A phenylalanine on a loop, with arginines nearby, was the most distinctive residue of this site on long neurotoxin LNTX-2 from the snake Demansia vestigiata. The binder was an antibody Fv.

Target sequence: RTCLKTPEVKSEPCPPGQEVCYTKAWRDRMCSFRGKVIELGCAATCPRQEPGKEITCCSTDDCNTHP

Starting design: VH: QVQLVQSGAEVKKPGSSVKVSCKASGGSFINYVYGWVRQAPGQGLEWVGSVVPLDGDTNYARKFQGRVTITADKSSNIAYMELTSLRFEDTAVYYCARTRVYYGLSPSDRKDDDSVVWGQGTTVTVSS VL: QSALTQPPSASGSPGQSVTISCTGTYNDIGDHNSVSWYQQHAGKVPKLMIFEVSKRPSGVPDRFSGSKSGNTASLTVSGLQAEDEADYYCSSLDIKIDDLVFGGGTKLTVL

The predicted pose of the binder on its target:
């Protein structure tokens, strides 16, 4: 499996057993205007939903394109 | 060199609507958050809300919830703020401003520089 | 419902240090580090001077410094200069209402 990974936003091989690509998005509490944070990576299973974070998952190579 | 150029001054009647534009040049439009702050004559700064063109995410200050719509047009690189049901107390200079979207895996990926670019402001006068 | 409280004015002589306070609540200042400070000269757009309580954007002189203790943030201007005469606003995220809130502003006069 390959997924896009932050911070470079490049296609990278995932560790063995990590076949899911994910996108995590949230508003930062530290930025002046509520900066947006985007995290992309690999996981074994879709990360659990978290309050204030939007998490989406997909299972094909590099499918976690941010828009 | 990044510039934010806002639409011209508006004079409006109570009960009407205003739509202020904020055209961005330089840099990638989708990689920023576009915020709106207003300042009534002789008064301080007040948060209105923001939009993230990347995914359309919006935040509206509670005071303006139901009266404000903030949008982004990715094809033209313009952010908009529309305020409806105008009142005399909405008379203010409306600023757009931007800060960047942060791409990271952890807090340690965050950079120390958080520059803010401001538009020149748009005066909205609500008068009968 | 949270409002950030600033003194309406502050003053100092050239070369002195002046501290401007910004007092809020646990939900806007105490819990997290989102305090920013803006400088605004008369008739001009605001300028970000401090973010994340104590960080300076590129191009801001190091005589501007920020800190917080409990629910009170502070902006300190050391080595006061004539061009520092301006209005200063603090802001922070209120996590209870999910809004940015601003202080009422402080007019800094250089004597």

All structures and binding effects here were predicted by a model, and experiments might show otherwise. The prefixes H: and L: mark the binder's heavy and light chains, unprefixed residues belong to the target, and numbering is sequential along each chain.

At the start, Phe33 lay against H:Val37, H:Trp47, H:Ala97, H:Val116 and H:Trp118. CDR-H3 formed backbone hydrogen bonds with the target strand bearing Lys36 and Ile38, while binder aspartates met the positive charges of Arg27, Arg29, Arg34 and Lys36. This design was the first incumbent, the best so far, from which variants were made and against which they were judged.

## Variant 1: H:A97L and L:S34E

With H:A97L and L:S34E, predicted affinity worsened greatly. H:Ala97 in CDR-H3 had touched Phe33, and L:Ser34 in CDR-L1 had touched Met30. The variant could not be placed reliably on the target, so its contacts were unknown. Leucine may have crowded the phenylalanine, or glutamate may have been unwelcome beside a nonpolar methionine.

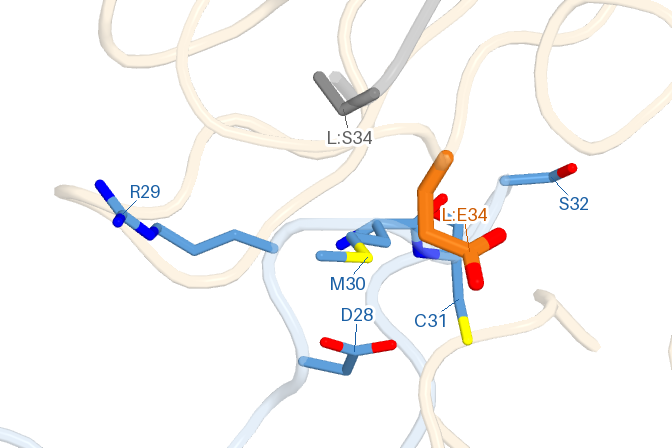
L:S34E is overlaid on the earlier pose near Met30, with the old side chain gray, the new one orange and target residues blue. The close-ups each come from a single predicted structure, whose polar contacts are dashed; the discussion ignores those that don't recur across predictions.

## Variant 2: H:S50P and H:L105V

H:S50P with H:L105V left the modelled hold on the target far looser. H:Ser50 in CDR-H2 had hydrogen-bonded to Arg27, and H:Leu105 in CDR-H3 had rested against Glu39. No dependable arrangement emerged. Proline lacks a hydroxyl and constrains the backbone, while valine has less reach than leucine, so either could have been costly.

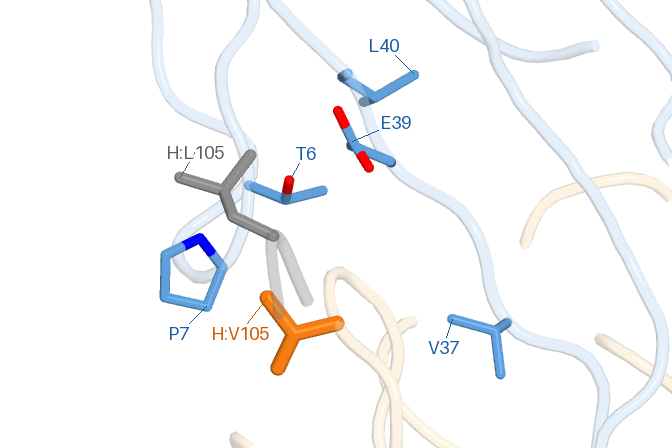
H:L105V is shown with Thr6, Pro7, Val37, Glu39 and Leu40.

## Variant 3: H:D57E and L:D31E

Predicted binding went sharply down with H:D57E and L:D31E. H:Asp57 in CDR-H2 had formed salt bridges with Arg27 and Lys36, as had L:Asp31 in CDR-L1 with Arg29. Both edits kept the charge and added a methylene. The new geometry was uncertain, but the result suggested that charge alone was insufficient at one or both positions.

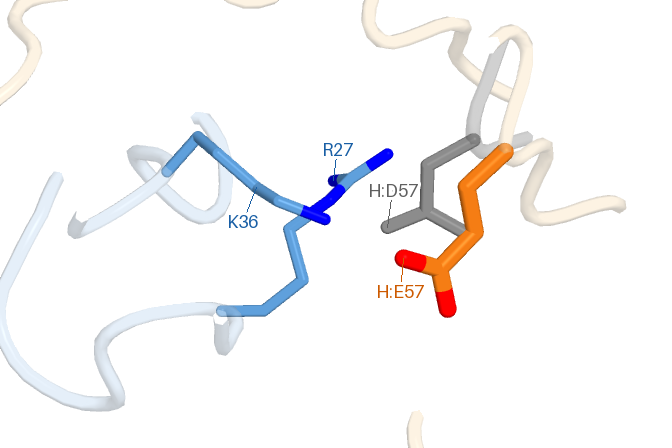
H:D57E is overlaid on the earlier pose beside Arg27 and Lys36.

## Variant 4: L:S34R and L:L93Y

The computed verdict on L:S34R with L:L93Y was weaker binding. L:Ser34 had contacted Met30, and L:Leu93 in CDR-L3 had lain against Arg29 and Arg34. Both replacements were bulkier, and one brought positive charge toward an arginine-rich loop. Without a trustworthy structure, crowding and repulsion remained conjectures. The starting design was still the incumbent.

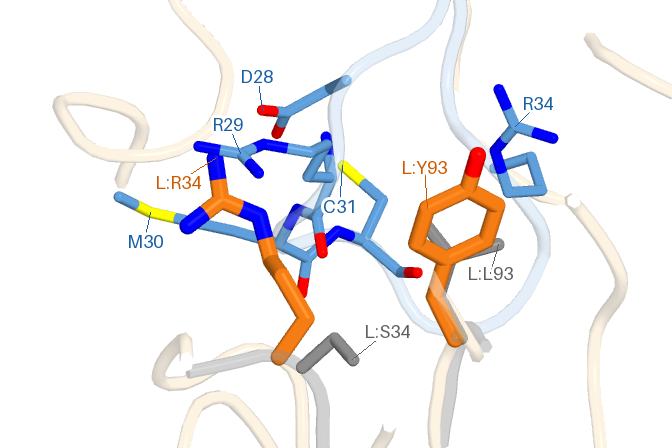
L:L93Y and L:S34R are overlaid on the earlier pose near Arg29, Met30 and Arg34.

## Variant 5: H:R100K and L:E52M

Swapped into the incumbent, H:R100K and L:E52M boosted predicted binding. In CDR-L2, L:Glu52 had touched Met30 while sitting near the similarly charged Asp28. Methionine kept the Met30 contact without that charge. In CDR-H3, H:Lys100 only grazed Gly35 and Lys36, like the arginine before it.

Elsewhere, hydrogen bonds appeared between H:Asp55 and His66, H:Asp114 and Ser32, and L:Asp98 and Arg34. L:Ser36 lost its bond to Ser32, and H:Asp55 was no longer close to Glu54. Relief of repulsion was a plausible explanation, though neither edit was tested alone. Both were carried forward.

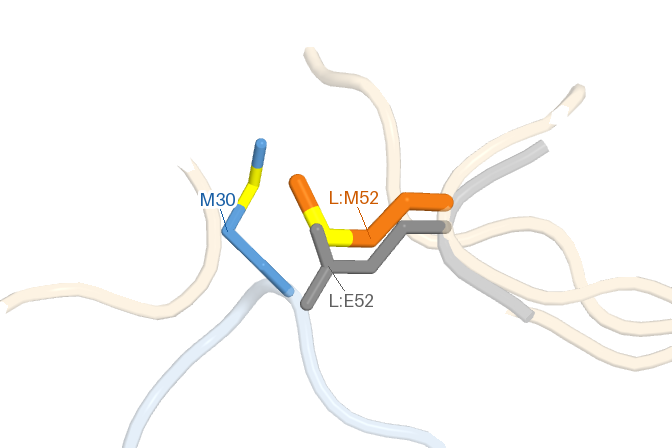
L:E52M is shown beside Met30.

## Variant 6: H:D57T and H:R110N

With H:D57T and H:R110N, computed affinity fell steeply. H:Arg110 in CDR-H3 by now only brushed Cys31, whereas H:Asp57 still bridged to Arg27 and Lys36. Neutral threonine cannot form salt bridges, making it the likelier culprit, although the edits came together and the variant's placement was unresolved.

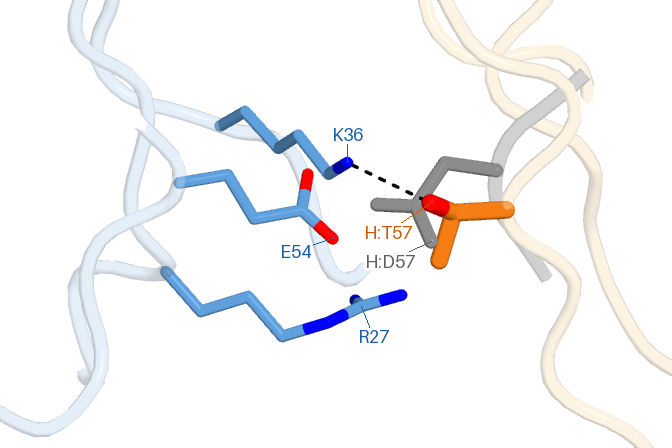
H:D57T is shown with Arg27, Lys36 and Glu54.

## Variant 7: H:R98L and H:K100N

H:R98L with H:K100N left the predicted hold tighter. Both lay in CDR-H3. Where H:Lys100 had scarcely reached the target, H:Asn100 made a backbone-to-backbone hydrogen bond with Lys36, and H:Tyr102 gained contact with Gly35. Position H:98 had no consistent contact before or after.

Because the new bond used backbone atoms, any side-chain influence was probably indirect, through loop shape. Shedding positive charge may also have suited this basic site. The pair entered the incumbent.

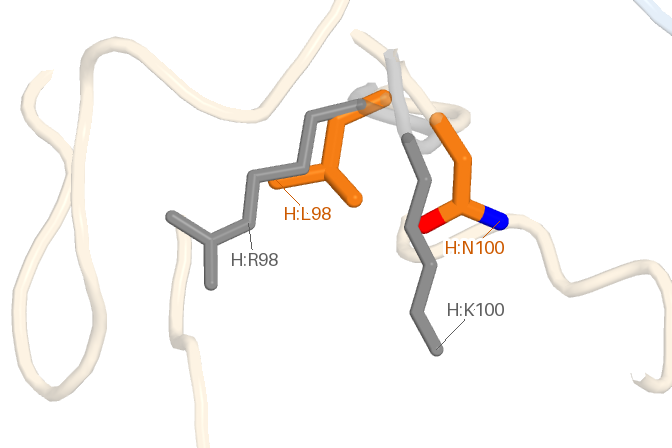
H:K100N and H:R98L are shown with no target residue near enough to draw.

## Variant 8: L:S34I

Modelled binding went down with L:S34I. Serine had contacted Met30, but isoleucine lay against Arg29 instead. H:Tyr102 lost Gly35, while H:Leu105 picked up Glu39. This lone edit suggested that a small polar residue suited the position better than a branched hydrophobic one, consistent with the earlier glutamate and arginine variants.

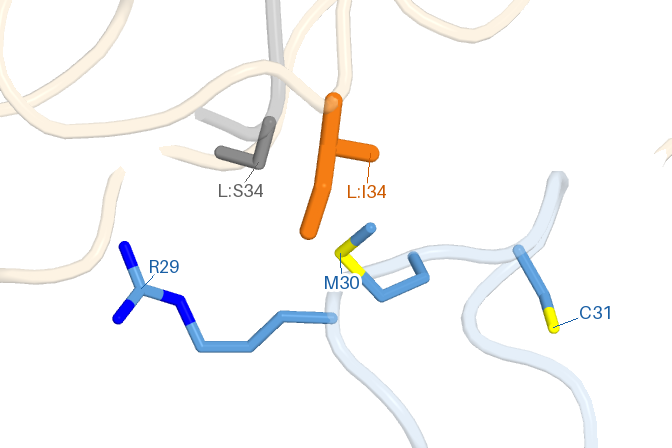
L:S34I is shown with Arg29, Met30 and Cys31.

## Variant 9: H:K111L

The verdict on H:K111L was improved predicted binding. Neither residue at this CDR-H3 position touched the target consistently, and the only change elsewhere was that H:Asp114 lost contact with Cys31. The contacts did not explain the gain, though reduced positive charge might have contributed. The edit was kept.

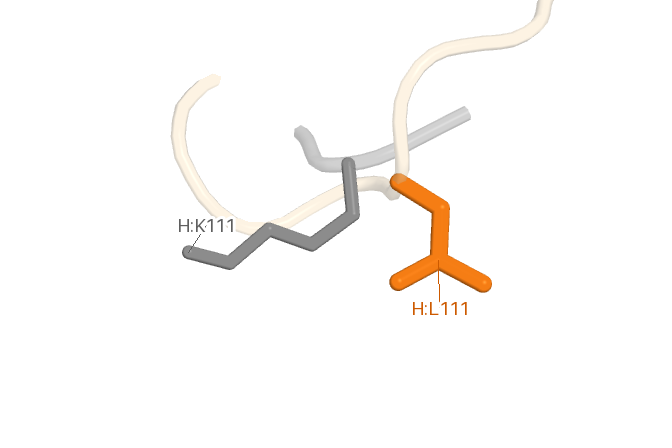
H:K111L is shown with no target residue within drawing range.

## Variant 10: H:T99M

Introduced into the incumbent, H:T99M severely impaired predicted binding. Threonine and methionine at this CDR-H3 position both contacted Phe33. However, H:Val33 lost Lys36 and H:Asp55 lost its hydrogen bond to His66, while L:Asn33 gained contact with Met30. The longer side chain may have shifted how the toxin sat: a hydrophobic pocket needs the proper shape as well as the proper chemistry.

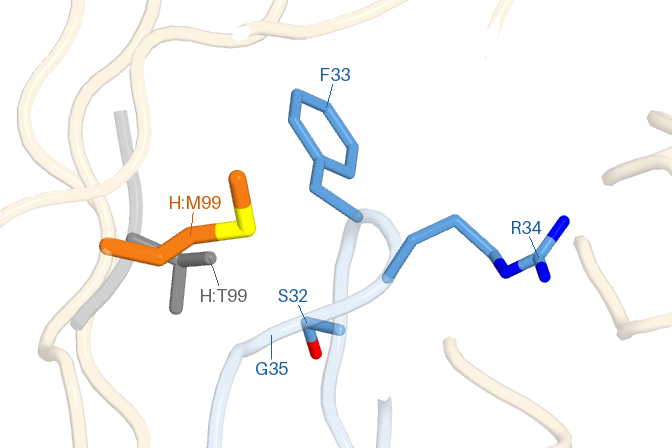
H:T99M is shown with Ser32, Phe33, Arg34 and Gly35.

## Variant 11: H:L54Y and H:N100K

With H:L54Y and H:N100K, expected affinity worsened greatly. In CDR-H2, tyrosine retained leucine's contacts with His66 and Pro67, but neighbouring H:Asp55 lost both its packing and its hydrogen bond with His66. Restoring H:Lys100 gave up the backbone bond to Lys36. Either loss could have mattered.

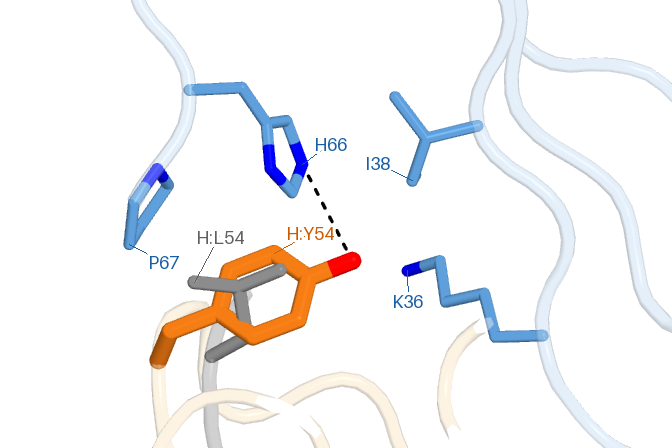
H:L54Y is shown with Lys36, Ile38, His66 and Pro67.

## Variant 12: H:L54Y and L:F51S

H:L54Y with L:F51S left the computed hold much looser. This time tyrosine abandoned His66 and Pro67 and merely skimmed Lys36. H:Asp55 again lost His66, and H:Val33 lost Lys36. Framework residue L:Phe51 had lightly touched Ser32, whereas serine made no lasting contact. The repeated disruption near His66 cast suspicion on the tyrosine, without isolating it.

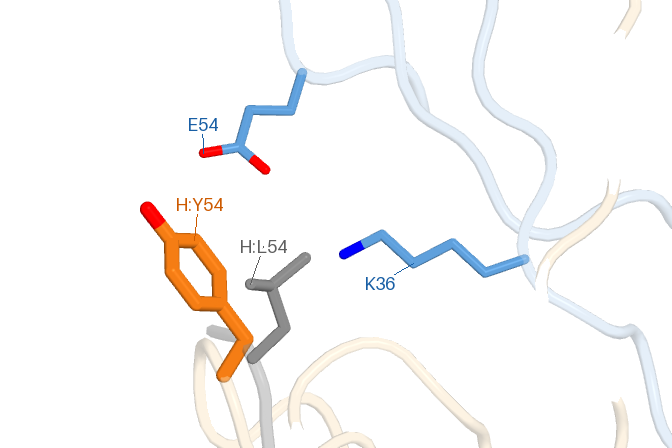
H:L54Y is shown near Lys36 and Glu54, with the old binder overlaid on the new pose.

## Variant 13: H:V33E and H:V52D

Predicted binding went far down with H:V33E and H:V52D. H:Val33 in CDR-H1 had lain against Gly35 and Lys36, and H:Val52 in CDR-H2 against Lys36. Both new acids formed salt bridges with Arg27, and H:Asp52 also with Lys36.

Meanwhile, H:Val37 lost Phe33, and the hydrogen bonds from H:Ser50 to Arg27 and H:Asp55 to His66 disappeared. Burying a charge means stripping away its water, and the new bridges probably did not repay that cost and the lost contacts.

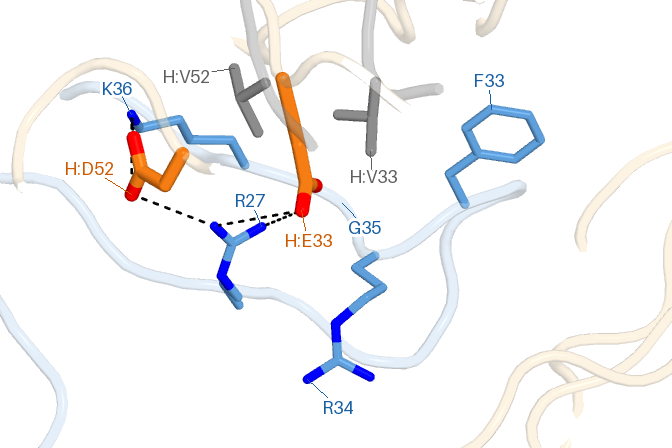
H:V33E and H:V52D are shown with Arg27, Phe33, Gly35 and Lys36.

## Variant 14: H:Y102L and L:L93R

The modelled verdict on H:Y102L with L:L93R was much weaker binding. H:Tyr102 in CDR-H3 had touched Cys31 and Gly35 while its backbone bonded to Lys36 and Ile38. L:Leu93 had contacted Arg29 and Arg34. No reliable complex was obtained, but removing the ring might have unsettled the strand pairing, and the new arginine might have repelled the target's own.

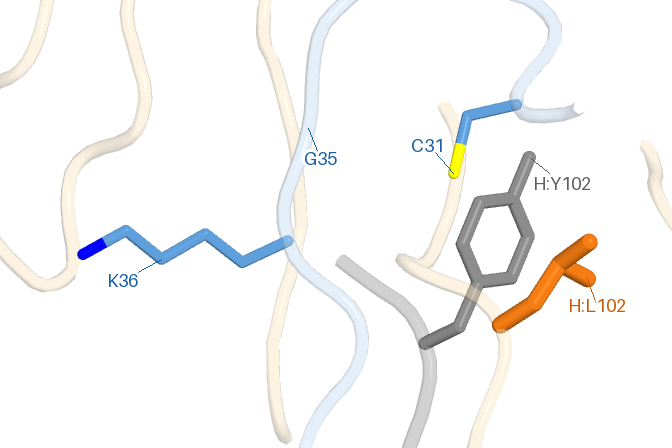
H:Y102L is shown with Cys31, Gly35 and Lys36.

## Variant 15: H:V33Q and H:D57S

Swapped into the incumbent, H:V33Q and H:D57S greatly impaired computed binding. Glutamine put a longer, polar group where valine had met Gly35 and Lys36, and serine removed the charge facing Arg27 and Lys36. The new contacts could not be established, but the outcome echoed earlier variants at both positions.

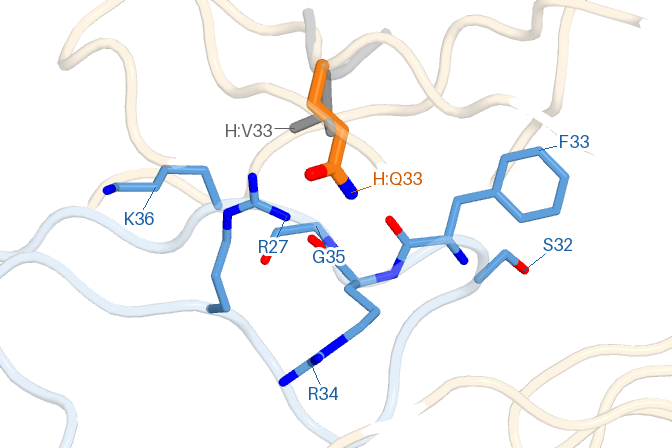
H:V33Q is overlaid on the earlier pose near Arg27, Gly35 and Lys36.

## Variant 16: H:L98R

With H:L98R, predicted affinity worsened. Neither side chain held a stable target contact. H:Asp55 gained contact with Pro67 and moved clear of Glu54, changes that did not explain the decline. This reversal isolated half of variant 7 and supported leucine in its own right, perhaps through loop shape or charge.

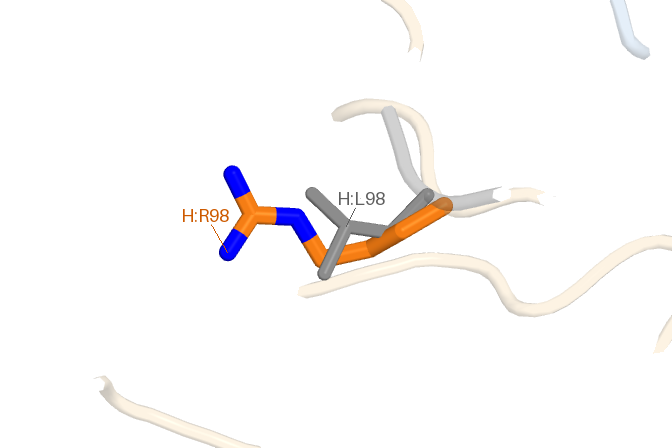
H:L98R is shown with no target residue close enough to appear.

## The final design

The best design was variant 9, carrying H:R98L, H:R100N (by way of lysine), H:K111L and L:E52M. It was predicted to bind far better than the start, with moderate confidence in its modelled interface.

Final sequence: VH: QVQLVQSGAEVKKPGSSVKVSCKASGGSFINYVYGWVRQAPGQGLEWVGSVVPLDGDTNYARKFQGRVTITADKSSNIAYMELTSLRFEDTAVYYCALTNVYYGLSPSDRLDDDSVVWGQGTTVTVSS VL: QSALTQPPSASGSPGQSVTISCTGTYNDIGDHNSVSWYQQHAGKVPKLMIFMVSKRPSGVPDRFSGSKSGNTASLTVSGLQAEDEADYYCSSLDIKIDDLVFGGGTKLTVL

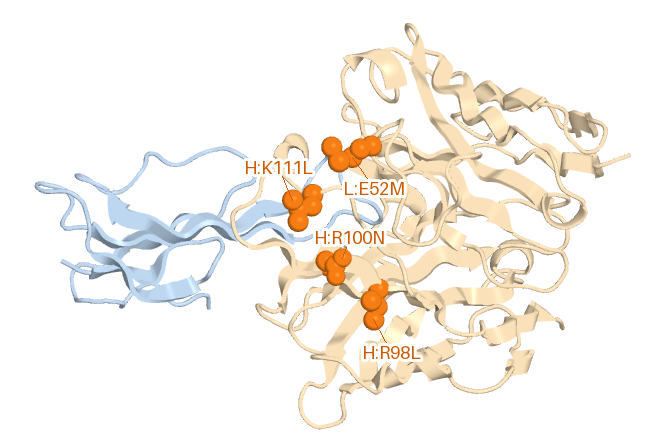
The whole final complex is shown with the target pale blue, the binder pale orange and side chains changed from the start as orange spheres.

## What this target wanted

The predictions favored a hydrophobic pocket for Phe33, built from H:Val37, H:Trp47, H:Val116, H:Trp118, L:Tyr38 and L:Leu100, with small residues at H:99 and probably H:97. They also favored backbone pairing of H:Asn100, H:Tyr102 and H:Gly104 with the strand carrying Lys36 and Ile38.

Around this core, the preferred design used aspartates at H:55, H:57 and L:98 to meet Lys36, Arg27 and Arg34. Nonpolar side chains supplied the packing: valines at H:33 and H:52, leucines at H:54 and L:93, and methionine at L:52. Away from direct contact, leucine was favored over a basic residue at H:98 and H:111.

The predictions argued against added bulk at H:99 and L:34. With less certainty, since the edits came in pairs, they also argued against replacing H:Asp57, putting tyrosine at H:54, or trading the valines beside Lys36 for extra salt bridges.